# Designing a minibinder against bacterial phosphopantetheine adenylyltransferase

The target is phosphopantetheine adenylyltransferase, a bacterial enzyme of coenzyme A biosynthesis, and the binder is a 65-residue miniprotein. All structures and binding outcomes here are computed predictions, not measurements.

Target sequence: MKKIVTYPGTFDPITNGHLEIIERASKIFDEVAVLVAKRDEKNTLFSLDERIEIVKSCVTHIKNVKVDKLDKLLVDYLKEHKINLVLRGLRSYKDFEYEKEMFEANITMLKDLEIIFMIATPHTAFISSSLIKEIALNGGDVSQFVPKEVNKRLKEKLRR

Starting design: SLVEELNELAKKIEEYAKENGITAKIKADEETGRNVMIEIRMGNLTEKFKELLREFIDVLLEILQ

In silico complex, binder last:
């Protein structure tokens, strides 16, 4: 039986922390569906299409990863594709509490939904995309926190 | 050791979950405490379950730092 896990996120941009989680999941599950969430474009540095392109470029070396957009409720996506597994990264118990509260709003809609938590390691510390963007906007070097393609795209986007 | 403590907490969580109708599994490298994966079917989590999980995560973060 094929086990497919979804990994939803904004990925604005994808970070080394995200990539570590994708790589770990790819060794455990038959397929990892990375779901790039649609957001109000006023609130993201990269457009939805740009974020999808960037994520795809970062995972080309992983055979069982698919990248798709998420432009509907996650539970509706899961029902449509007959998937019941959602992957989330945690840095602390506080993150678990947040995830639990967000997820309880959706539990009545998908009874067999299971959440897989992977705990981030301190060395690949899950430095937020927001902090990475703030550093880059102020001229800082973020190359150690993001994939090479992301570093390139950040420099191109923030030129001027 | 902290890894032994982590493994004992994992067993405690799974036993508590089984006794209380909670679907939860914890996988980890039993020798190092690394590669932790926590699988939970949401819905009927008790305060005691959450207390055990908090303790587990706190020990894990001490191992990983």
């Amino acid at each position: 039986m094929k086990k497919i896990v979804t990994y939803p996120g904004t990925f604005d941009p994808i970070t080394n922390g995200h990539l570590e989680i994708i790589e770990r999941a790819s060794k455990i599950f038959d397929e990892v569906a990375v779901l790039v969430a649609k957001r109000d474009e006023k609130n993201t540095l990269f457009s939805l299409d740009e974020r999808i392109e960037i994520v795809k470029s970062c995972v080309t070396h992983i055979k069982n990863v698919k990248v798709d957009k998420l432009d509907k409720l996650l539970v509706d996506y899961l029902k449509e594709h007959k998937i019941n597994l959602v992957l989330r990264g945690l840095r602390s118990y506080k993150d678990f509490e947040y995830e639990k509260e967000m997820f309880e709003a959706n539990i009545t809609m998908l009874k067999d939904l299971e959440i897989i938590f992977m705990i981030a390691t301190p060395h690949t510390a899950f430095i937020s995309s927001s902090l990475i963007k703030e550093i880059a906007l102020n001229g800082g070097d973020v190359s150690q926190f993001v994939p090479k393609e992301v570093n390139k795209r950040l420099k191109e986007k923030l030129r001027r | 050791s902290l890894v032994e403590e982590l493994n004992e907490l994992a067993k405690k969580i799974e036993e508590y979950a089984k006794e209380n109708g909670i679907t939860a599994k914890i996988k980890a490298d039993e020798e190092t405490g690394r590669n932790v994966m926590i699988e939970i079917r949401m819905g009927n989590l008790t305060e005691k379950f959450k207390e055990l999980l908090r303790e587990f995560i706190d020990v894990l973060l001490e191992i990983l730092q």

The binder lays its second strand alongside a target strand, with backbone hydrogen bonds from binder Ile38 and Ile40 to target Phe117 and Ile115. In the following loop, binder Met42 reaches target Lys100, Ile107 and Ile115. The binder's second helix runs from target Lys100, past Phe96 and Tyr93, to Pro122.

Each variant is built on, and compared with, the working design, meaning the best one so far.

## 1. I57L

What happens when Ile57, in the binder's second helix, becomes leucine?

Result: Predicted binding is about the same. Isoleucine touches target Ser92 and Tyr93, while leucine keeps only Tyr93. The similar hydrophobic side chain appears to serve equally well, and Ile57 stays.

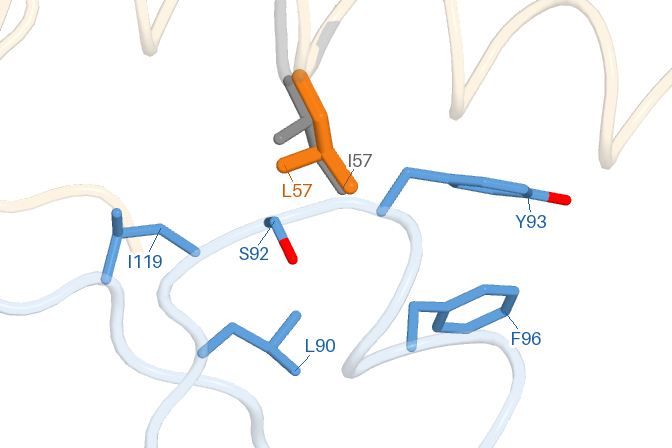
I57L near target Ser92 and Tyr93, with the old side chain gray, the new one orange and target residues blue. Dashes in these pictures mark polar contacts in a single prediction; some don't hold up in repeat predictions, and the text doesn't count them.

## 2. L53Y

How does tyrosine fare in place of Leu53, in the same helix?

Result: The variant is predicted to bind far worse. Leucine nestles against target Tyr93 and Phe96, but with tyrosine the binder cannot be placed reliably. A large ring with a polar tip may not fit beside these aromatics.

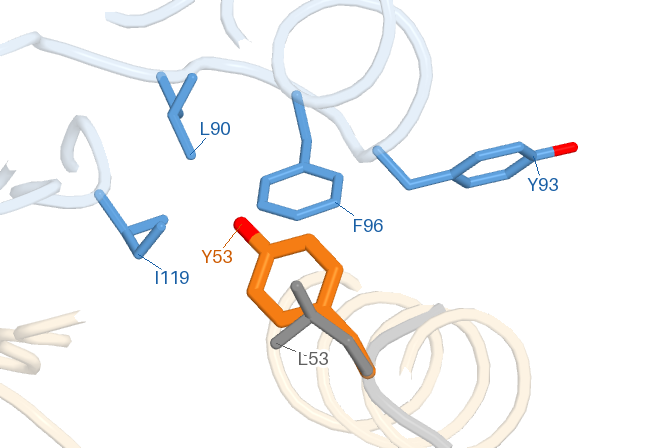
L53Y with target Tyr93 and Phe96.

## 3. K50E

What does reversing the charge at helix position 50 do?

Result: K50E is predicted to bind better and enters the working design. Binder Lys50 lies against target Lys100, putting two positive charges together. Glutamate keeps the contact and forms a salt bridge, which probably outweighs binder Leu45 losing touch with that lysine.

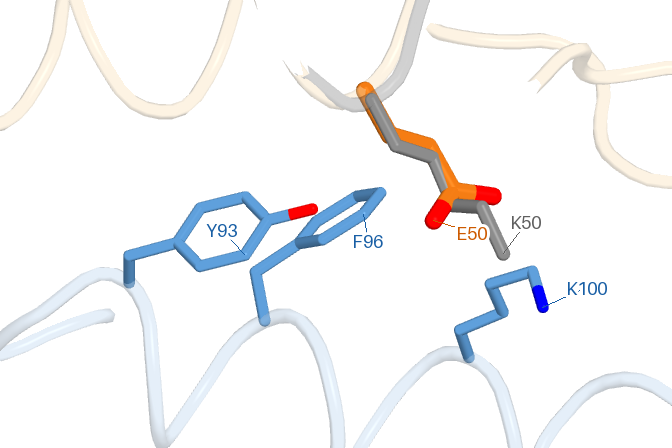
K50E with target Tyr93, Phe96 and Lys100.

## 4. I38N + E50Q

What follows from asparagine at strand position 38 and glutamine at helix position 50?

Result: The pair is predicted to bind far worse, and its placement is uncertain. Glutamine cannot keep the salt bridge to target Lys100, and asparagine, a poor strand former, may unsettle the backbone pairing with target Phe117. Either or both could be responsible.

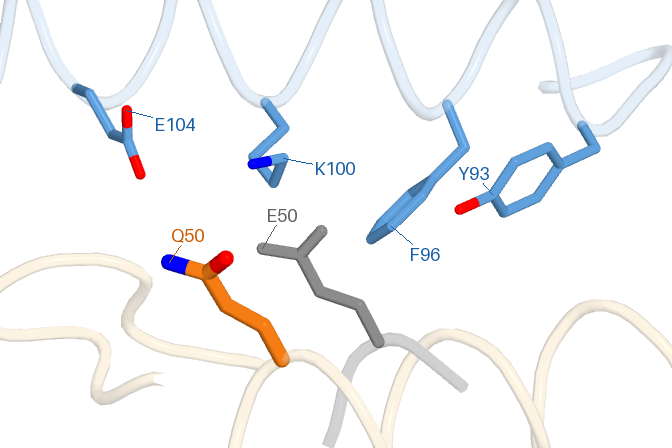
E50Q with target Phe96, Lys100 and Glu104.

## 5. I40W + R54L

What about tryptophan at strand position 40 with leucine at helix position 54?

Result: This variant is predicted to bind far worse, with no dependable bound arrangement. In the working design, Ile40 rests against target Phe96 and Phe117, and Arg54 against target Tyr93. Tryptophan may crowd the phenylalanines, but its effect cannot be separated from losing the arginine.

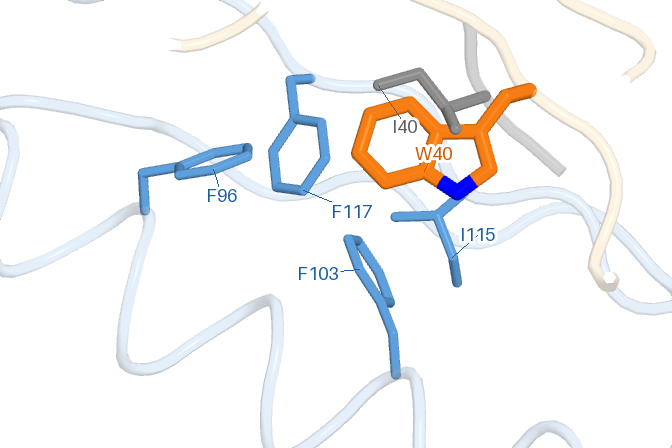
I40W among target Phe96, Phe103, Ile115 and Phe117.

## 6. E39D + I40F

How do aspartate and phenylalanine fare at these neighboring strand positions?

Result: Together they are predicted to bind far worse. Asp39, like glutamate, touches target Ile116 and sits near the negative target Glu114. Phe40 keeps isoleucine's contacts, but binder Val36 loses its hydrogen bond to target Arg24, and binder Met42 leaves target Ile115. Extra bulk or aspartate's weak strand preference might shift the strand.

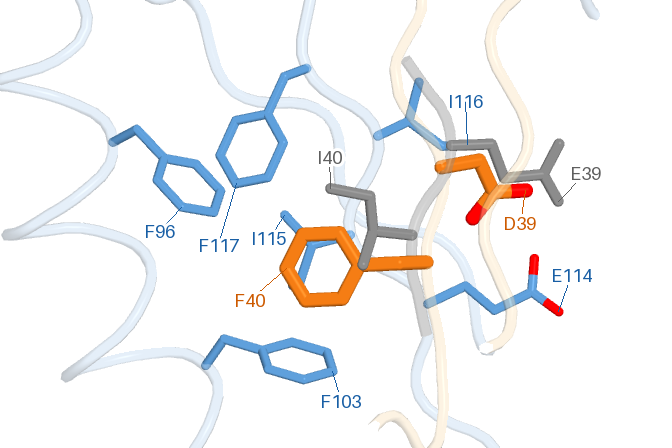
E39D + I40F with target Phe96, Glu114, Ile116 and Phe117.

## 7. G43E

What happens when Gly43, in the loop after the strand, becomes glutamate?

Result: The variant is predicted to bind better and becomes the working design. Both residues only graze target Ile107, but their neighbors rearrange. Binder Arg41 trades its salt bridge with target Glu114 for a hydrogen bond to the target Lys111 backbone. Binder Met42 exchanges target Ile107 and Ile115 for Phe117, and binder Leu45 regains target Lys100. The benefit may come indirectly, from a reshaped loop.

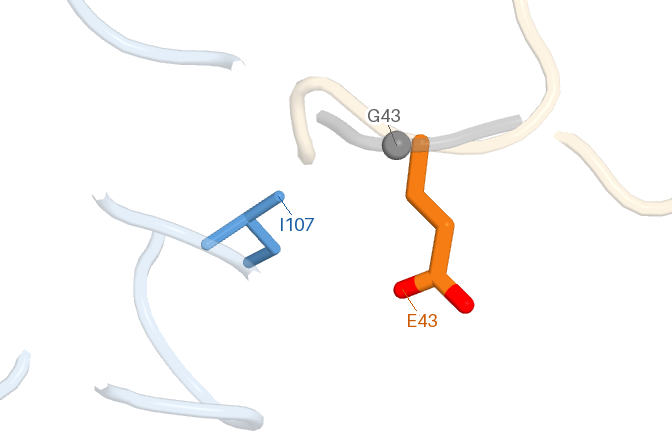
G43E beside target Ile107.

## 8. L64K

How does lysine fare in place of Leu64, at the end of the second helix?

Result: L64K is predicted to bind far worse. Both side chains touch target Pro122, and binder Val36 and Met42 even gain contacts, so the contacts alone do not explain the drop. A charged side chain is plausibly a poorer cover for the nonpolar proline ring.

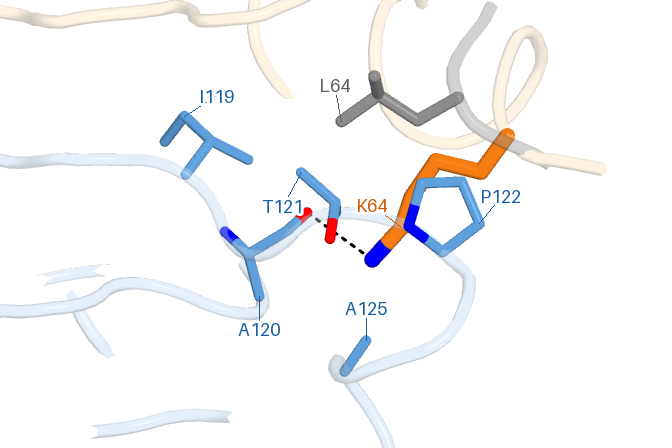
L64K with target Ile119, Thr121 and Pro122.

## 9. R34I

What does isoleucine do at position 34, in the loop before the strand?

Result: Predicted binding is far worse. Arginine only brushes target Thr121, and isoleucine makes no lasting target contact. Farther away, binder Arg41 and Met42 gain contacts, although Met42 loses target Phe103. None of this clearly accounts for so large a decline.

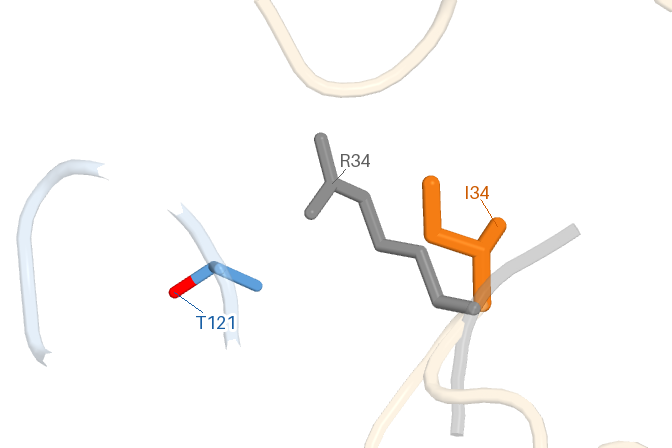
R34I near target Thr121.

## 10. R34M

How does unbranched methionine fare at the same position?

Result: It is predicted to bind worse, though less severely than isoleucine. The faint contact with target Thr121 again disappears. Both results suggest that this loop prefers arginine to a hydrophobic residue, for reasons the contacts leave unclear.

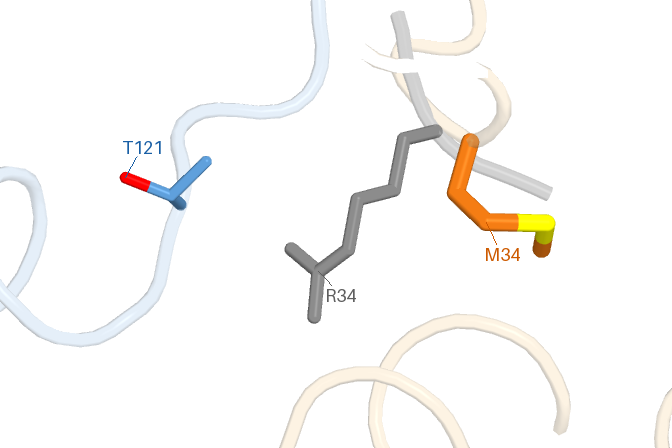
R34M near target Thr121.

## 11. M42S + L64K

What comes of serine at loop position 42 combined with lysine at position 64?

Result: The combination is predicted to bind far worse and has no reliable placement. Serine is too small to replace methionine against target Phe96, Lys100, Phe103 and Phe117. However, L64K, opposite target Pro122, is very damaging alone, so serine's share is unknown.

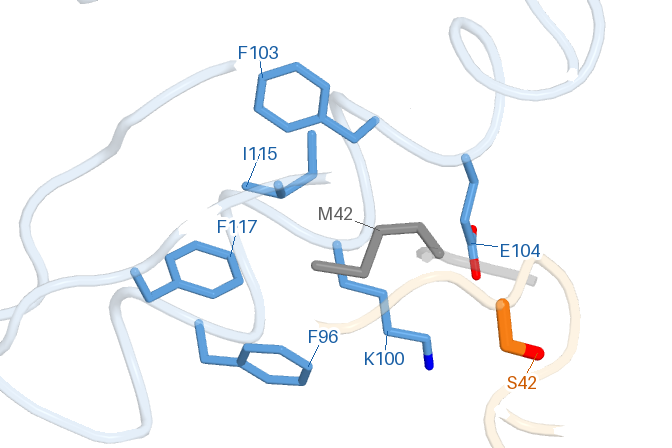
M42S, overlaid on the working design's pose, with target Phe96, Lys100, Phe103 and Phe117.

## 12. L64V

What happens with valine at position 64?

Result: The variant is predicted to bind worse. Valine still touches target Pro122, and binder Val36 picks up target Ile119. The milder loss than with lysine suggests that nonpolar character matters, along with leucine's longer reach or greater helix preference.

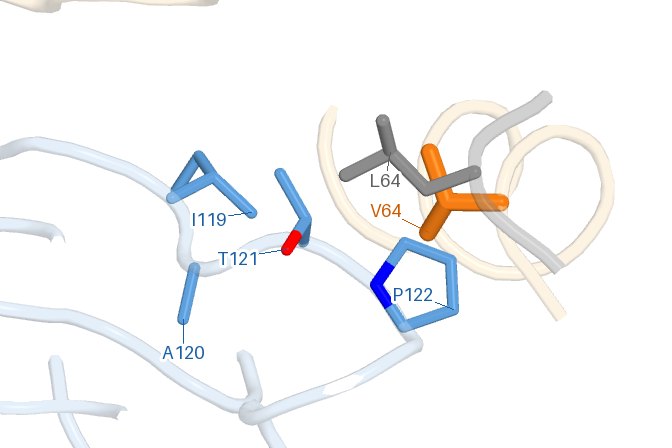
L64V with target Ile119 and Pro122.

## 13. L53I + L64K

How does isoleucine at helix position 53 fare alongside lysine at 64?

Result: This pair is predicted to bind far worse. Ile53 retains target Tyr93 and Phe96, but Lys64 hardly reaches target Pro122. Binder Met42 slips from target Phe103 and Phe117 toward Ile115, and binder Glu50 loses a hydrogen bond to target Tyr93. Since L64K alone causes a large drop, this says little about Ile53.

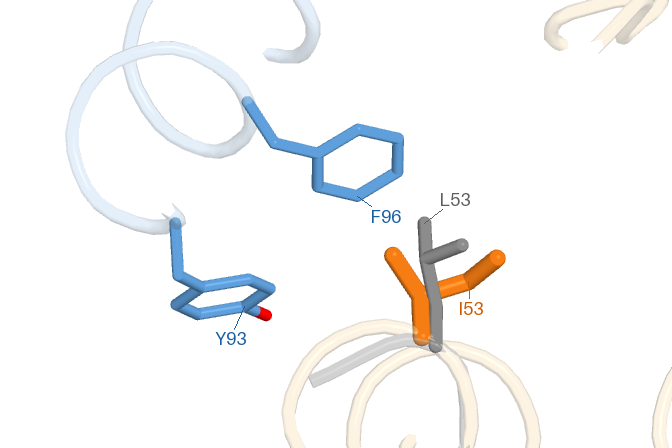
L53I with target Tyr93 and Phe96.

## 14. E39R + L53I

What about arginine at strand position 39 with isoleucine at 53?

Result: The variant is predicted to bind better, and both changes join the working design. Arg39 keeps the contact with target Ile116 and replaces a like-charge pairing with a salt bridge to target Glu114. Ile53 holds leucine's aromatic contacts, although binder Glu50 loses its hydrogen bond to target Tyr93 and binder Leu61 leaves target Ser92. Relieved repulsion is a plausible cause, but neither change is tested alone.

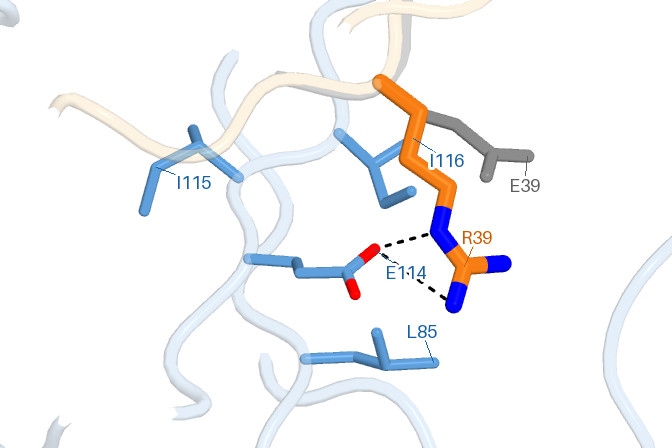
E39R with target Glu114 and Ile116.

## 15. I38L

What does leucine do at strand position 38?

Result: Predicted binding is essentially unchanged, so Ile38 stays. Leucine preserves the backbone hydrogen bond with target Phe117 and also leans against that residue. The strand pairing seems to matter more than the added contact.

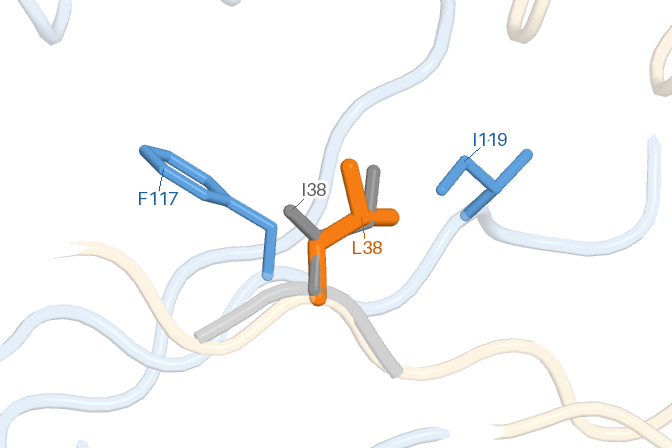
I38L with target Phe117 and Ile119.

## 16. Q65N

What happens when the binder's last residue is shortened to asparagine?

Result: The variant is predicted to bind about as well, and Gln65 is retained. Neither amide makes a persistent target contact, as might be expected at a loose chain end.

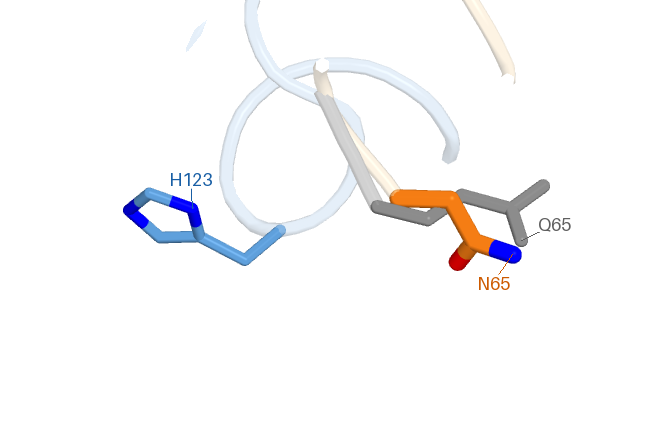
Q65N with target His123.

## 17. R39L

How does leucine compare with arginine at strand position 39?

Result: The two are about level in predicted binding, and Arg39 remains. Leucine gives up the salt bridge but lies against target Glu114 and Ile116. The bridge therefore looks dispensable, and avoiding a negative charge here may be what counts.

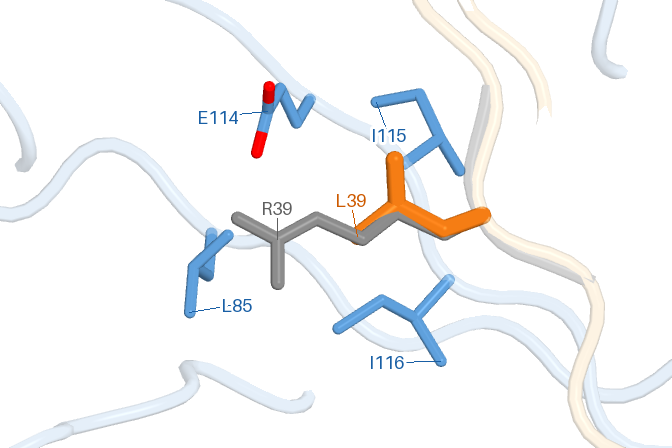
R39L with target Glu114 and Ile116.

## 18. M42W

What does tryptophan do at loop position 42?

Result: M42W is predicted to bind far worse. Tryptophan keeps target Phe96, Lys100, Phe103 and Phe117, and exchanges Glu104 for Ile107 and Ile115. Meanwhile, binder Leu45 loses target Lys100, and binder Arg39 comes near the positive target Lys3. Despite its broad contacts, the rigid ring probably displaces the binder where flexible methionine can adapt.

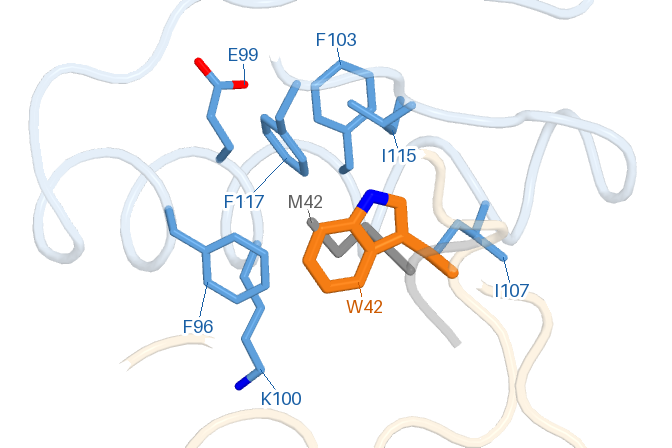
M42W among target Phe96, Lys100, Phe103, Ile107, Ile115 and Phe117.

## 19. R41M + I53H

What follows from methionine at strand position 41 and histidine at helix position 53?

Result: The pair is predicted to bind far worse, and its position on the target is uncertain. Arg41 touches target Ile107 and Glu114 and hydrogen-bonds to the target Lys111 backbone, a bond methionine's side chain cannot donate. Histidine replaces the aliphatic contact with target Tyr93 and Phe96 with a polar ring. Either change could contribute.

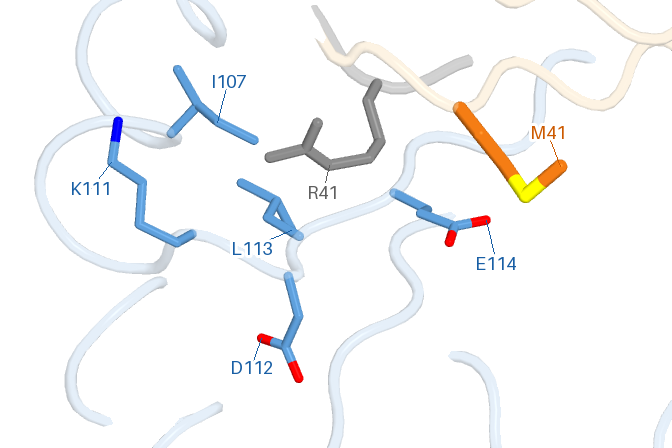
R41M, overlaid on the working design's pose, with target Ile107, Lys111 and Glu114.

## The final design

The best design carries E39R + G43E + K50E + L53I. It is predicted to bind far better than the starting design, with a confidently modelled interface.

Final sequence: SLVEELNELAKKIEEYAKENGITAKIKADEETGRNVMIRIRMENLTEKFEELIREFIDVLLEILQ

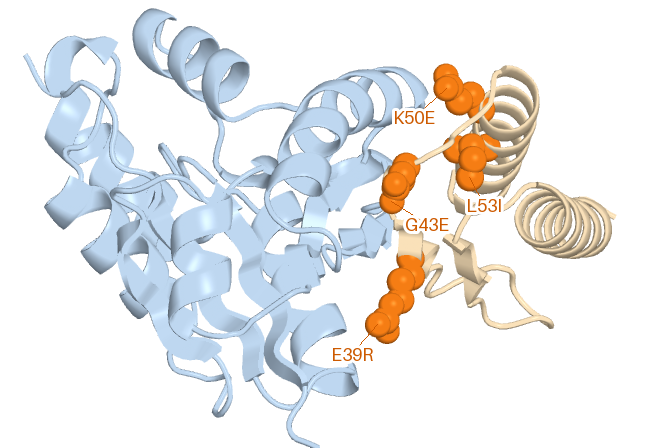
The final complex, with the target pale blue, the binder pale orange and side chains that differ from the start as orange spheres.

## What this target wants from a binder

The predictions favor a strand paired with target Ile115 and Phe117 through binder positions 40 and 38, supported by medium-sized hydrophobic side chains. These include isoleucine or leucine at 38, isoleucine at 40 and flexible methionine at 42, the last two against target Phe96 and Phe117. Along the helix, leucine or isoleucine suits 53 and 57 beside target Tyr93, and leucine is preferred at 64 against target Pro122.

Around this core, the predictions favor glutamate at binder position 50 near target Lys100, although the final model shows contact without the salt bridge. They also favor arginine or leucine at 39 beside target Glu114, glutamate over glycine at 43, and arginine at 34. Binder Arg41 reaches the target backbone, though its importance is not tested alone.

They disfavor lysine at 50, lysine or valine at 64, and isoleucine or methionine at 34. Bulky rings also look best avoided in the core: every variant with one at 40, 42 or 53 is predicted to bind far worse, although only Trp42 and Tyr53 are tested alone.